Side-chain substitutions in an antibody Fv directed at a Paenibacillus c-type cytochrome

The target is a c-type cytochrome, or possibly one domain of it, from an unclassified Paenibacillus: MKAALKTASAALLLALLAGCGSGGERGATAIEGPEQAVKLYKQSCISCHGTDLKGRMGPDTDLHDVGARLSEPEIQRQIEQGGDSMPAFGERLTADEIRVLSSWLSGLGKSE

The starting binder is an antibody Fv with heavy (HC) and light (LC) variable domains: VH: QVQLQQSGTELKKPGASVKISCKATGYTITDYFMEWIKQRPGHGLEWIGEIYAEFGVTNYNENFKGKATFTANTSSNTVYMQLSSLTSEDSAVYYCAREGGRNYFDYWGQGTLVTVSA VL: DIVMTQSQKFMSTSVGDRVSVTCKASQNISSYLAWYQEKPGQSPKTLIYSASTRFSGVPDRFTGSASGTDFTLTITNVQSEDLAEYFCQQGSSFPLTFGGGTKLEIK

The predicted pose of the binder on its target:
């Protein structure tokens, strides 16, 4: 993955390890993932789930570790059927597109 | 160094339109939402809406639907807000601001004063 | 819409003092609260996000805290350049909304 190191401040030296817990933590970096999955996310999901996958409509929209909380089939059902405030995508995206998203998202939070 | 440079002061008559630019330097506008905020004396700050420039994804405060329109030019790293059918209620300072993740604004433009008078 | 209330419209203090600016949300917003500083003739600048995290370059005399829906910006060792209006803003739900502001005077 080509993680963009968008460190700007020389004052805090957070260049390669953004999020070191200082008061100078910056916002989102570029989304990393398979090209098709990231494109679908940006087109359909980014308004509610954010450019950093950490959510924009309260804690329930935080996806950064969703693969540690939900299985791939559970993520697929959530995308297909929607939820309380999340629209259903079963008629807006193809089955293959939903599978591409759920496969990518199911990996988040599972490394190590 | 992130900076947001807005276009200058606008003097308009009622019924006209205005288009305010916000040029970003120090980052690529396709990586972040751009927000627009209205500041009118005695009325505080009011969120107008936002644009995600890569795909033109917008979200408008209901109070500004039909009033404000966001566009972007990614090759010039610039976002625009057009205000239509201007009235005296539209006289304000308008800010662009970058969304820093989780809906806060990390960097602000210098503001654009729009004055609408007959 | 979530209403953000800053009940203190004006506050007066002296250099070296400690002052607290308060903000109350009309419903639970978790930690999705930011504080901005607007000095006379300048655009807003970001002080605090996520209720308590200082933005880059903000002096450590600015501290954010939360208790339920009550949020506080505390300024210790107040300096003359802290003359400004301070706004809170919630990021929990759309539309994003701001408090009415608190103007801090320095004697």

The site comprises target residues R26, T29, K39, K42, Q43, I46, S47 and P59 in helices, together with T51, D52 and the stretch from K54 to G58 in loops. Binder residues are marked HC or LC and numbered sequentially along each chain; unmarked residues belong to the target. All structures and outcomes here come from computation, not from experiment. Each round modifies the working design, the best so far, and is compared with it.

The first round makes HC Y52H/Y104A. HC Y52, in CDR-H2, lies against K42, I46 and T51, while HC Y104, in CDR-H3, only grazes G27. Under this variant, interaction with the target is predicted to be strongly disfavoured. No reliable pose emerges, so new contacts cannot be described. Shrinking the well-packed HC Y52 is a plausible cause, but the two effects cannot be separated.

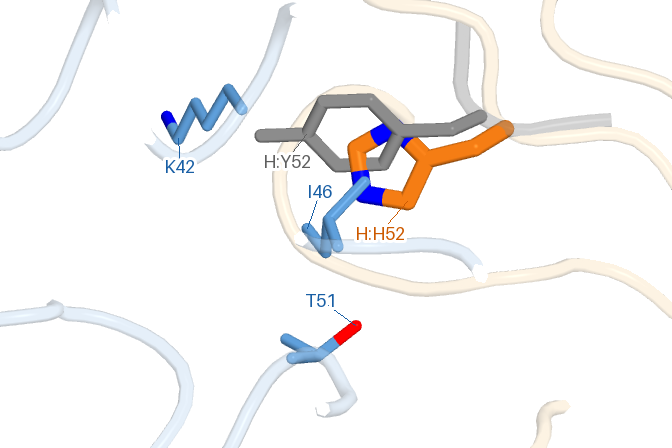
HC Y52H beside K42, I46 and T51, with the old side chain in gray, the new one in orange and target residues in blue. In every panel, a dashed line is a polar contact in that particular model; the text counts only contacts that most of the models share.

The next round tries HC E50S/Y107V. HC E50, in CDR-H2, forms a salt bridge with R56, and HC Y107, in CDR-H3, has no stable contact. Modelled binding drops. The serine hardly reaches R56 and the valine makes no lasting contact. Although HC E99 now rests against the arginine, this probably cannot make up for the lost charge pair.

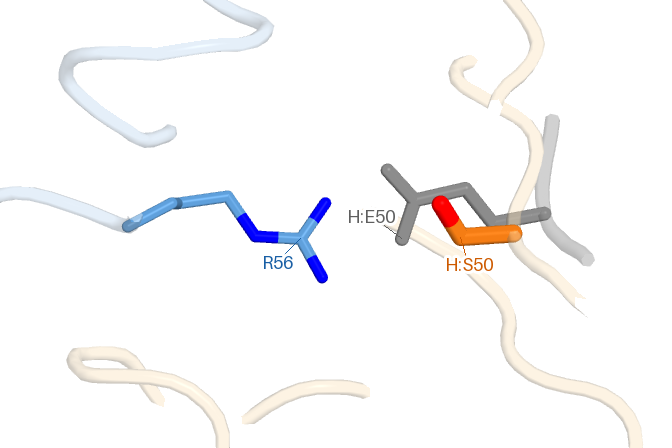
HC E50S beside R56.

LC S30T alters a CDR-L1 serine that brushes P59. It is predicted to match the working design and is not kept. The threonine packs against P59, while LC Y32 exchanges that proline for R56, so contacts seem merely to be redistributed.

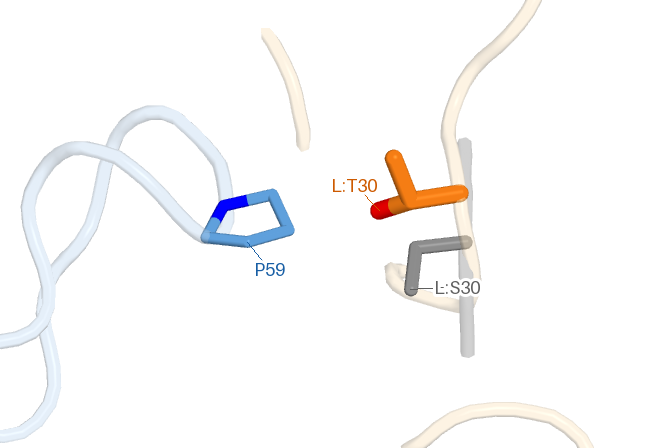
LC S30T beside P59.

HC E35K is paired with LC S56G. The CDR-H1 glutamate makes another salt bridge to R56, and the CDR-L2 serine lightly touches G23 and G24. Interaction is disfavoured in the prediction. The pose shifts, the glycine has no stable contact, and HC E99 settles against R56. The lysine places a positive charge close to that arginine, likely turning attraction into repulsion.

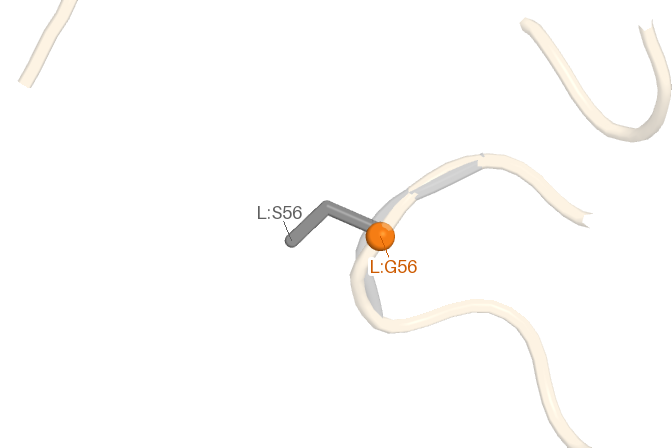
LC S56G, with the old binder overlaid on the new pose and no target residue near enough to draw.

HC Y32Q replaces a CDR-H1 tyrosine that rests on A28 and hydrogen bonds to its backbone. Computed binding holds steady, and the tyrosine stays. In a shifted pose the glutamine just reaches T51, which suggests that the A28 contact is dispensable.

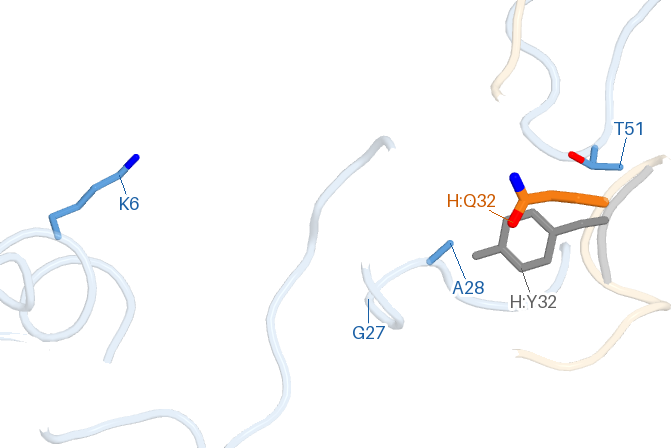
HC Y32Q with K6, G27, A28 and T51.

The following round makes HC F33L/N103E. HC F33, in CDR-H1, packs against I46, S47, T51 and R56. HC N103, in CDR-H3, lies along R56 and hydrogen bonds to both its backbone and its side chain. The pair is predicted to underperform the working design by a wide margin, and it yields no dependable pose. Losing the broad ring or the amide's hydrogen bond donor could each be responsible.

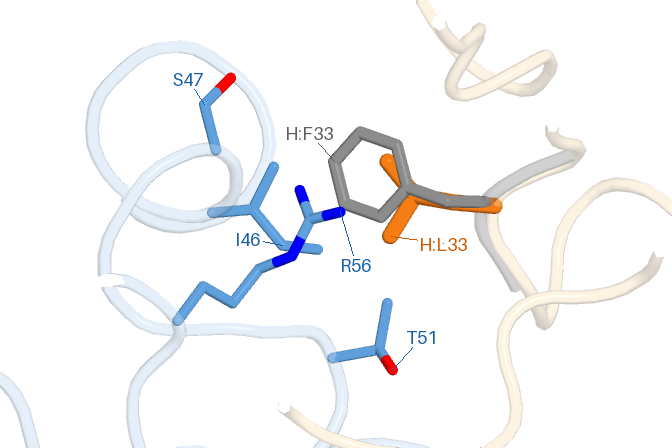
HC F33L, overlaid on the earlier pose, with I46, S47, T51 and R56.

LC S92Y/F94W changes CDR-L3, where LC S92 shares a backbone hydrogen bond with G58 and LC F94 contacts R56 and M57. Interaction is predicted to be favoured, and this becomes the working design. The tyrosine lies against G58, the tryptophan spans S47 and M57, and HC N59 gains a hydrogen bond to S47. The larger rings probably cover more of this surface, though neither can be credited alone.

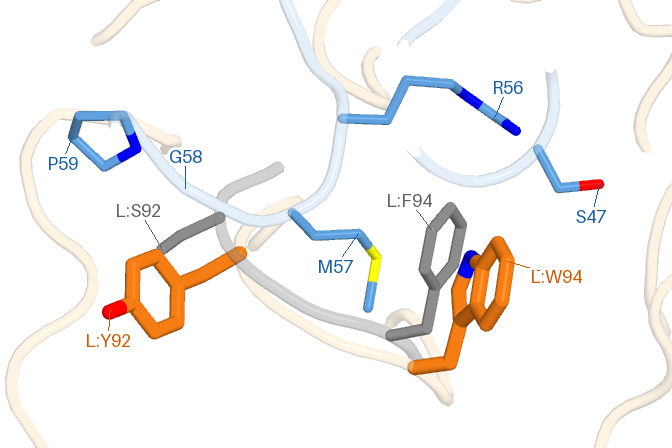
LC S92Y/F94W with S47 and the stretch from R56 to P59.

HC Y32H is next tried with LC Y32W. The HC tyrosine now only skims T51, whereas the LC tyrosine, in CDR-L1, rests on G58 and P59. Binding is level in the model, and neither substitution is retained. The histidine still skims T51, while the tryptophan extends over G55, R56, G58 and P59. As the pose moves, the HC D31 backbone bonds to T51 and LC W94 reaches R56, but HC N59 loses its bond to S47. Gains and losses may cancel.

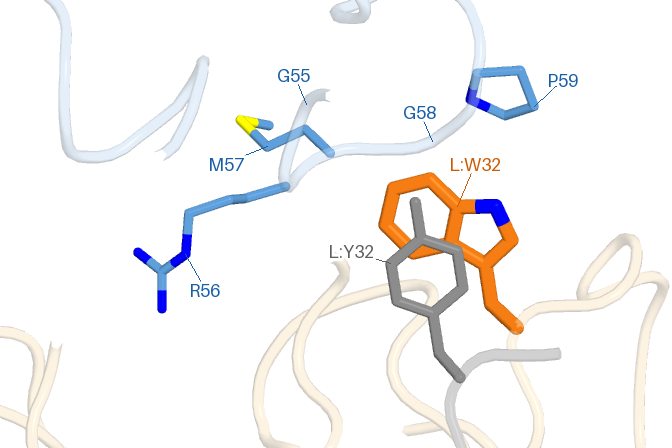
LC Y32W along the stretch from G55 to P59.

HC Y52R with LC Y49L replaces the ring lying on K42, I46 and T51, and a framework tyrosine without stable contacts. The set is expected to underperform the working design. The arginine keeps I46 and hydrogen bonds to T51 but leaves K42, and the leucine grazes E25. In the altered pose HC R102 pairs with D52 and LC Y92 bonds to the G58 backbone, yet HC F33 loses T51. As in the first round, the surface around I46 may be better served by tyrosine, although both variants carry a second change.

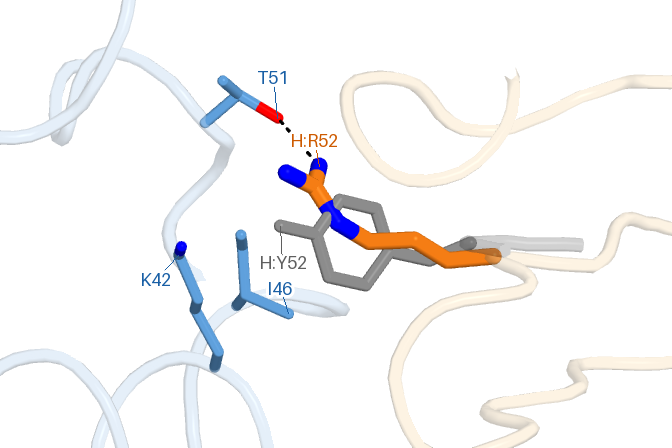
HC Y52R beside K42, I46 and T51.

LC S56A/W94T alters a serine that currently has no stable contact and the tryptophan covering S47 and M57. Interaction is computed to be disfavoured. Neither new residue engages the target, and the likely cost is that threonine is too short to replace the indole's packing.

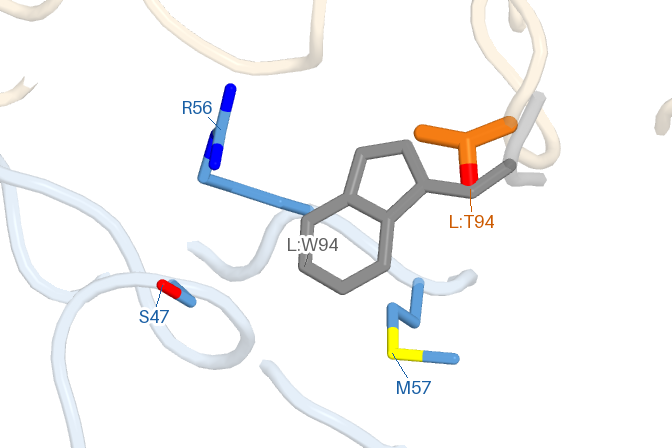
LC W94T with S47, R56 and M57.

HC E35R is tried alone, at a glutamate salt-bridged to R56. Predicted binding falls. The two arginines sit close together, the pose shifts, and LC W94 trades S47 for R56. Together with the earlier lysine, this suggests that R56 tolerates a neighbouring positive charge poorly.

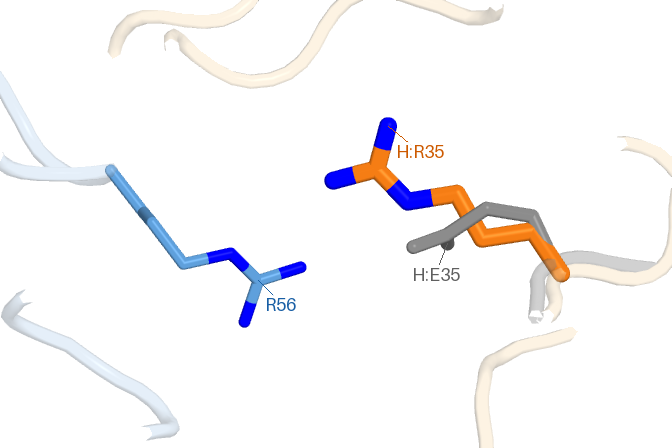
HC E35R beside R56, with the old binder overlaid on the new pose.

LC Y32Q replaces the CDR-L1 ring resting on G58 and P59. It is predicted to outperform the working design and takes its place. With a change in pose, the glutamine hydrogen bonds to the backbone of R56 and G58, and both it and LC Y92 contact M57. An amide can donate and accept hydrogen bonds, which seems to suit this exposed backbone better than coverage by tyrosine or tryptophan.

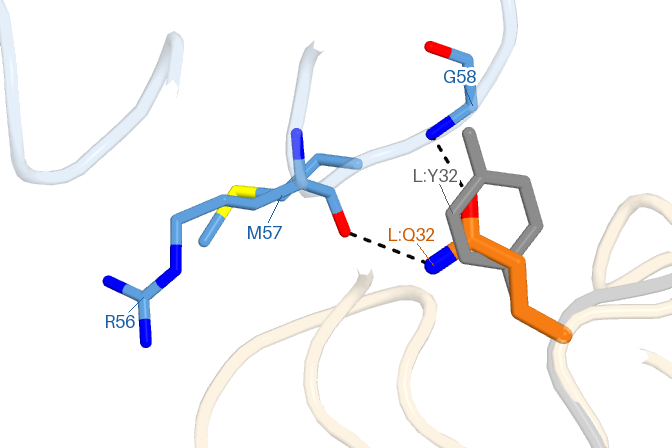
LC Y32Q with R56, M57 and G58, the old binder overlaid on the new pose.

HC F55E changes a CDR-H2 phenylalanine packed against K39, K42 and Q43. Modelled interaction is essentially unaffected, so the working design stands. The glutamate still lies against K42 and Q43, and adds a salt bridge to K39 and a hydrogen bond to Q43. These may only offset the lost ring and the cost of stripping water from a charge.

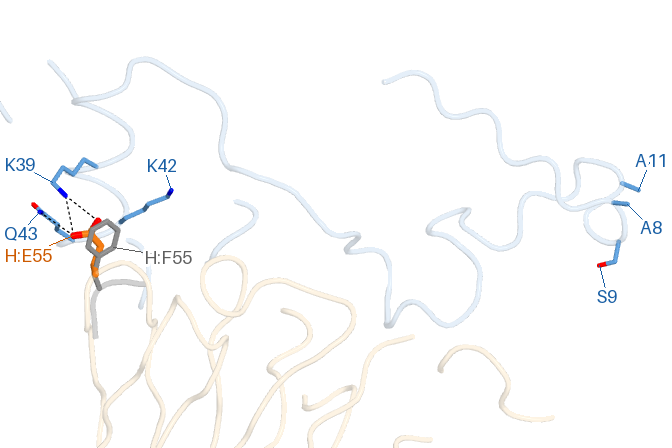
HC F55E with K39, K42 and Q43.

HC F55E/G101Q replaces that same phenylalanine along with a CDR-H3 glycine in marginal contact with R26. Computed binding rises, and both substitutions are carried forward. The glutamate repeats its contacts, while the glutamine hydrogen bonds to T51 and rests against D52. The pose shifts, HC R102 forms a salt bridge with D52, and LC Q32 loses its packing against M57. Since HC F55E alone makes little difference, the gain probably comes from the glutamine reaching this polar loop, at least when the glutamate is present.

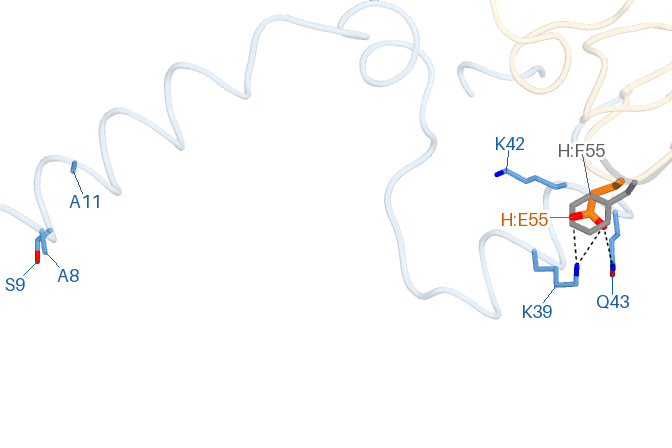
HC F55E beside K39, K42 and Q43.

HC T30Y enlarges a CDR-H1 residue with no stable target contact. The variant is predicted to equal the working design and is set aside. The tyrosine finds no lasting partner either, and a new bond from HC Y32 to the R26 backbone apparently adds little.

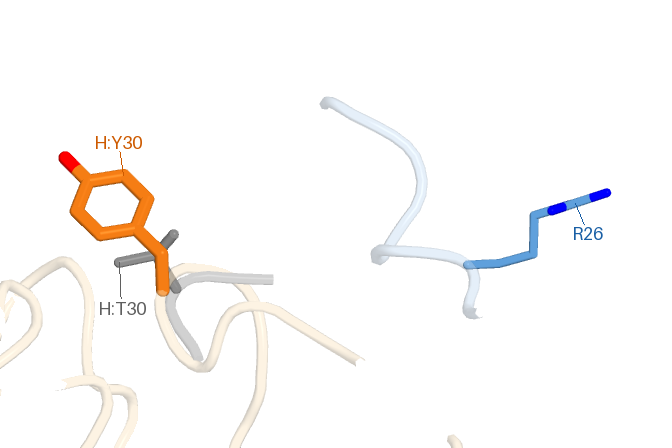
HC T30Y near R26.

LC Q32Y restores the original tyrosine in place of the glutamine bonded to the backbone of R56 and G58. Interaction is predicted to be disfavoured. The ring only packs against G58, and LC Y92 loses M57. This reversal supports the inference that the backbone hydrogen bonds account for the glutamine's advantage.

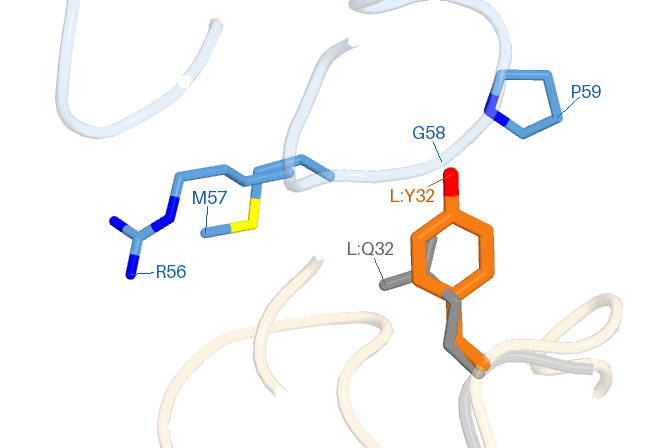
LC Q32Y with R56, M57, G58 and P59.

HC F33S is tried at the ring that spans I46, S47, T51 and R56. Binding drops sharply in the model. The serine scarcely touches R56, and HC Y52 loses T51. The phenylalanine therefore appears both to fill the space between helix and loop and to support its aromatic neighbour.

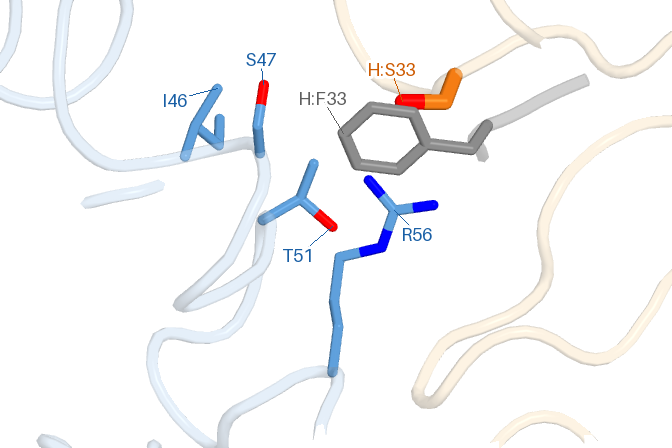
HC F33S with I46, S47, T51 and R56.

HC F33Q/V57Q alters the same ring and a CDR-H2 valine that contacts Q43. The pair is predicted to fall far below the working design. HC Q33 retains only R56, while HC Q57 keeps Q43 and bonds to the backbone of K42 and Q43. HC E99 packs against R56, but HC Y52 loses T51 and HC E55 loses its bonds to K39 and Q43. Given the serine result, the missing ring is probably the main cause.

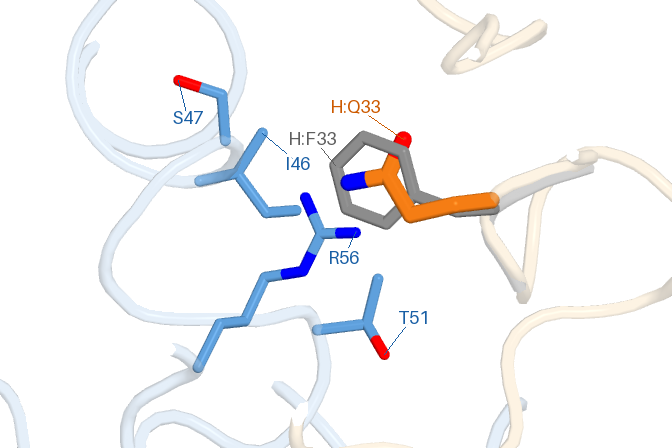
HC F33Q with I46, S47, T51 and R56.

The best design overall carries HC F55E/G101Q and LC Y32Q/S92Y/F94W. It is predicted to bind far better than the starting Fv, with a confidently modelled interface.

Its sequence is: VH: QVQLQQSGTELKKPGASVKISCKATGYTITDYFMEWIKQRPGHGLEWIGEIYAEEGVTNYNENFKGKATFTANTSSNTVYMQLSSLTSEDSAVYYCAREGQRNYFDYWGQGTLVTVSA VL: DIVMTQSQKFMSTSVGDRVSVTCKASQNISSQLAWYQEKPGQSPKTLIYSASTRFSGVPDRFTGSASGTDFTLTITNVQSEDLAEYFCQQGYSWPLTFGGGTKLEIK

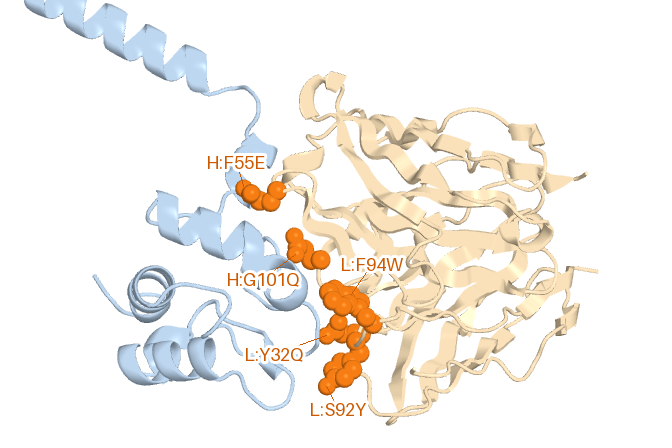
The final complex, with the target in pale blue, the binder in pale orange and side chains that differ from the start as orange spheres.

The predictions favour a binder that surrounds R56 with acidic and polar groups: glutamates at HC 35, 50 and 99, with HC N103 supplying hydrogen bonds. Beside these, they favour aromatic packing on I46 and T51, above all from HC F33 and probably from HC Y52, and large rings at LC 92 and 94, taken together, over S47, M57 and G58. Glutamine suits LC 32, where it bonds to the loop backbone, and HC 101, where it meets T51 while HC R102 pairs with D52. HC 55 accepts either phenylalanine or glutamate against K39, K42 and Q43, and the substitutions tried at HC 30, HC 32 and LC 30 change little.

The modelled outcomes argue against placing a positive charge at HC 35, removing the acid at HC 50, replacing the ring at HC 33, shrinking LC 94 or returning LC 32 to tyrosine. Additional contacts alone do not ensure a predicted gain.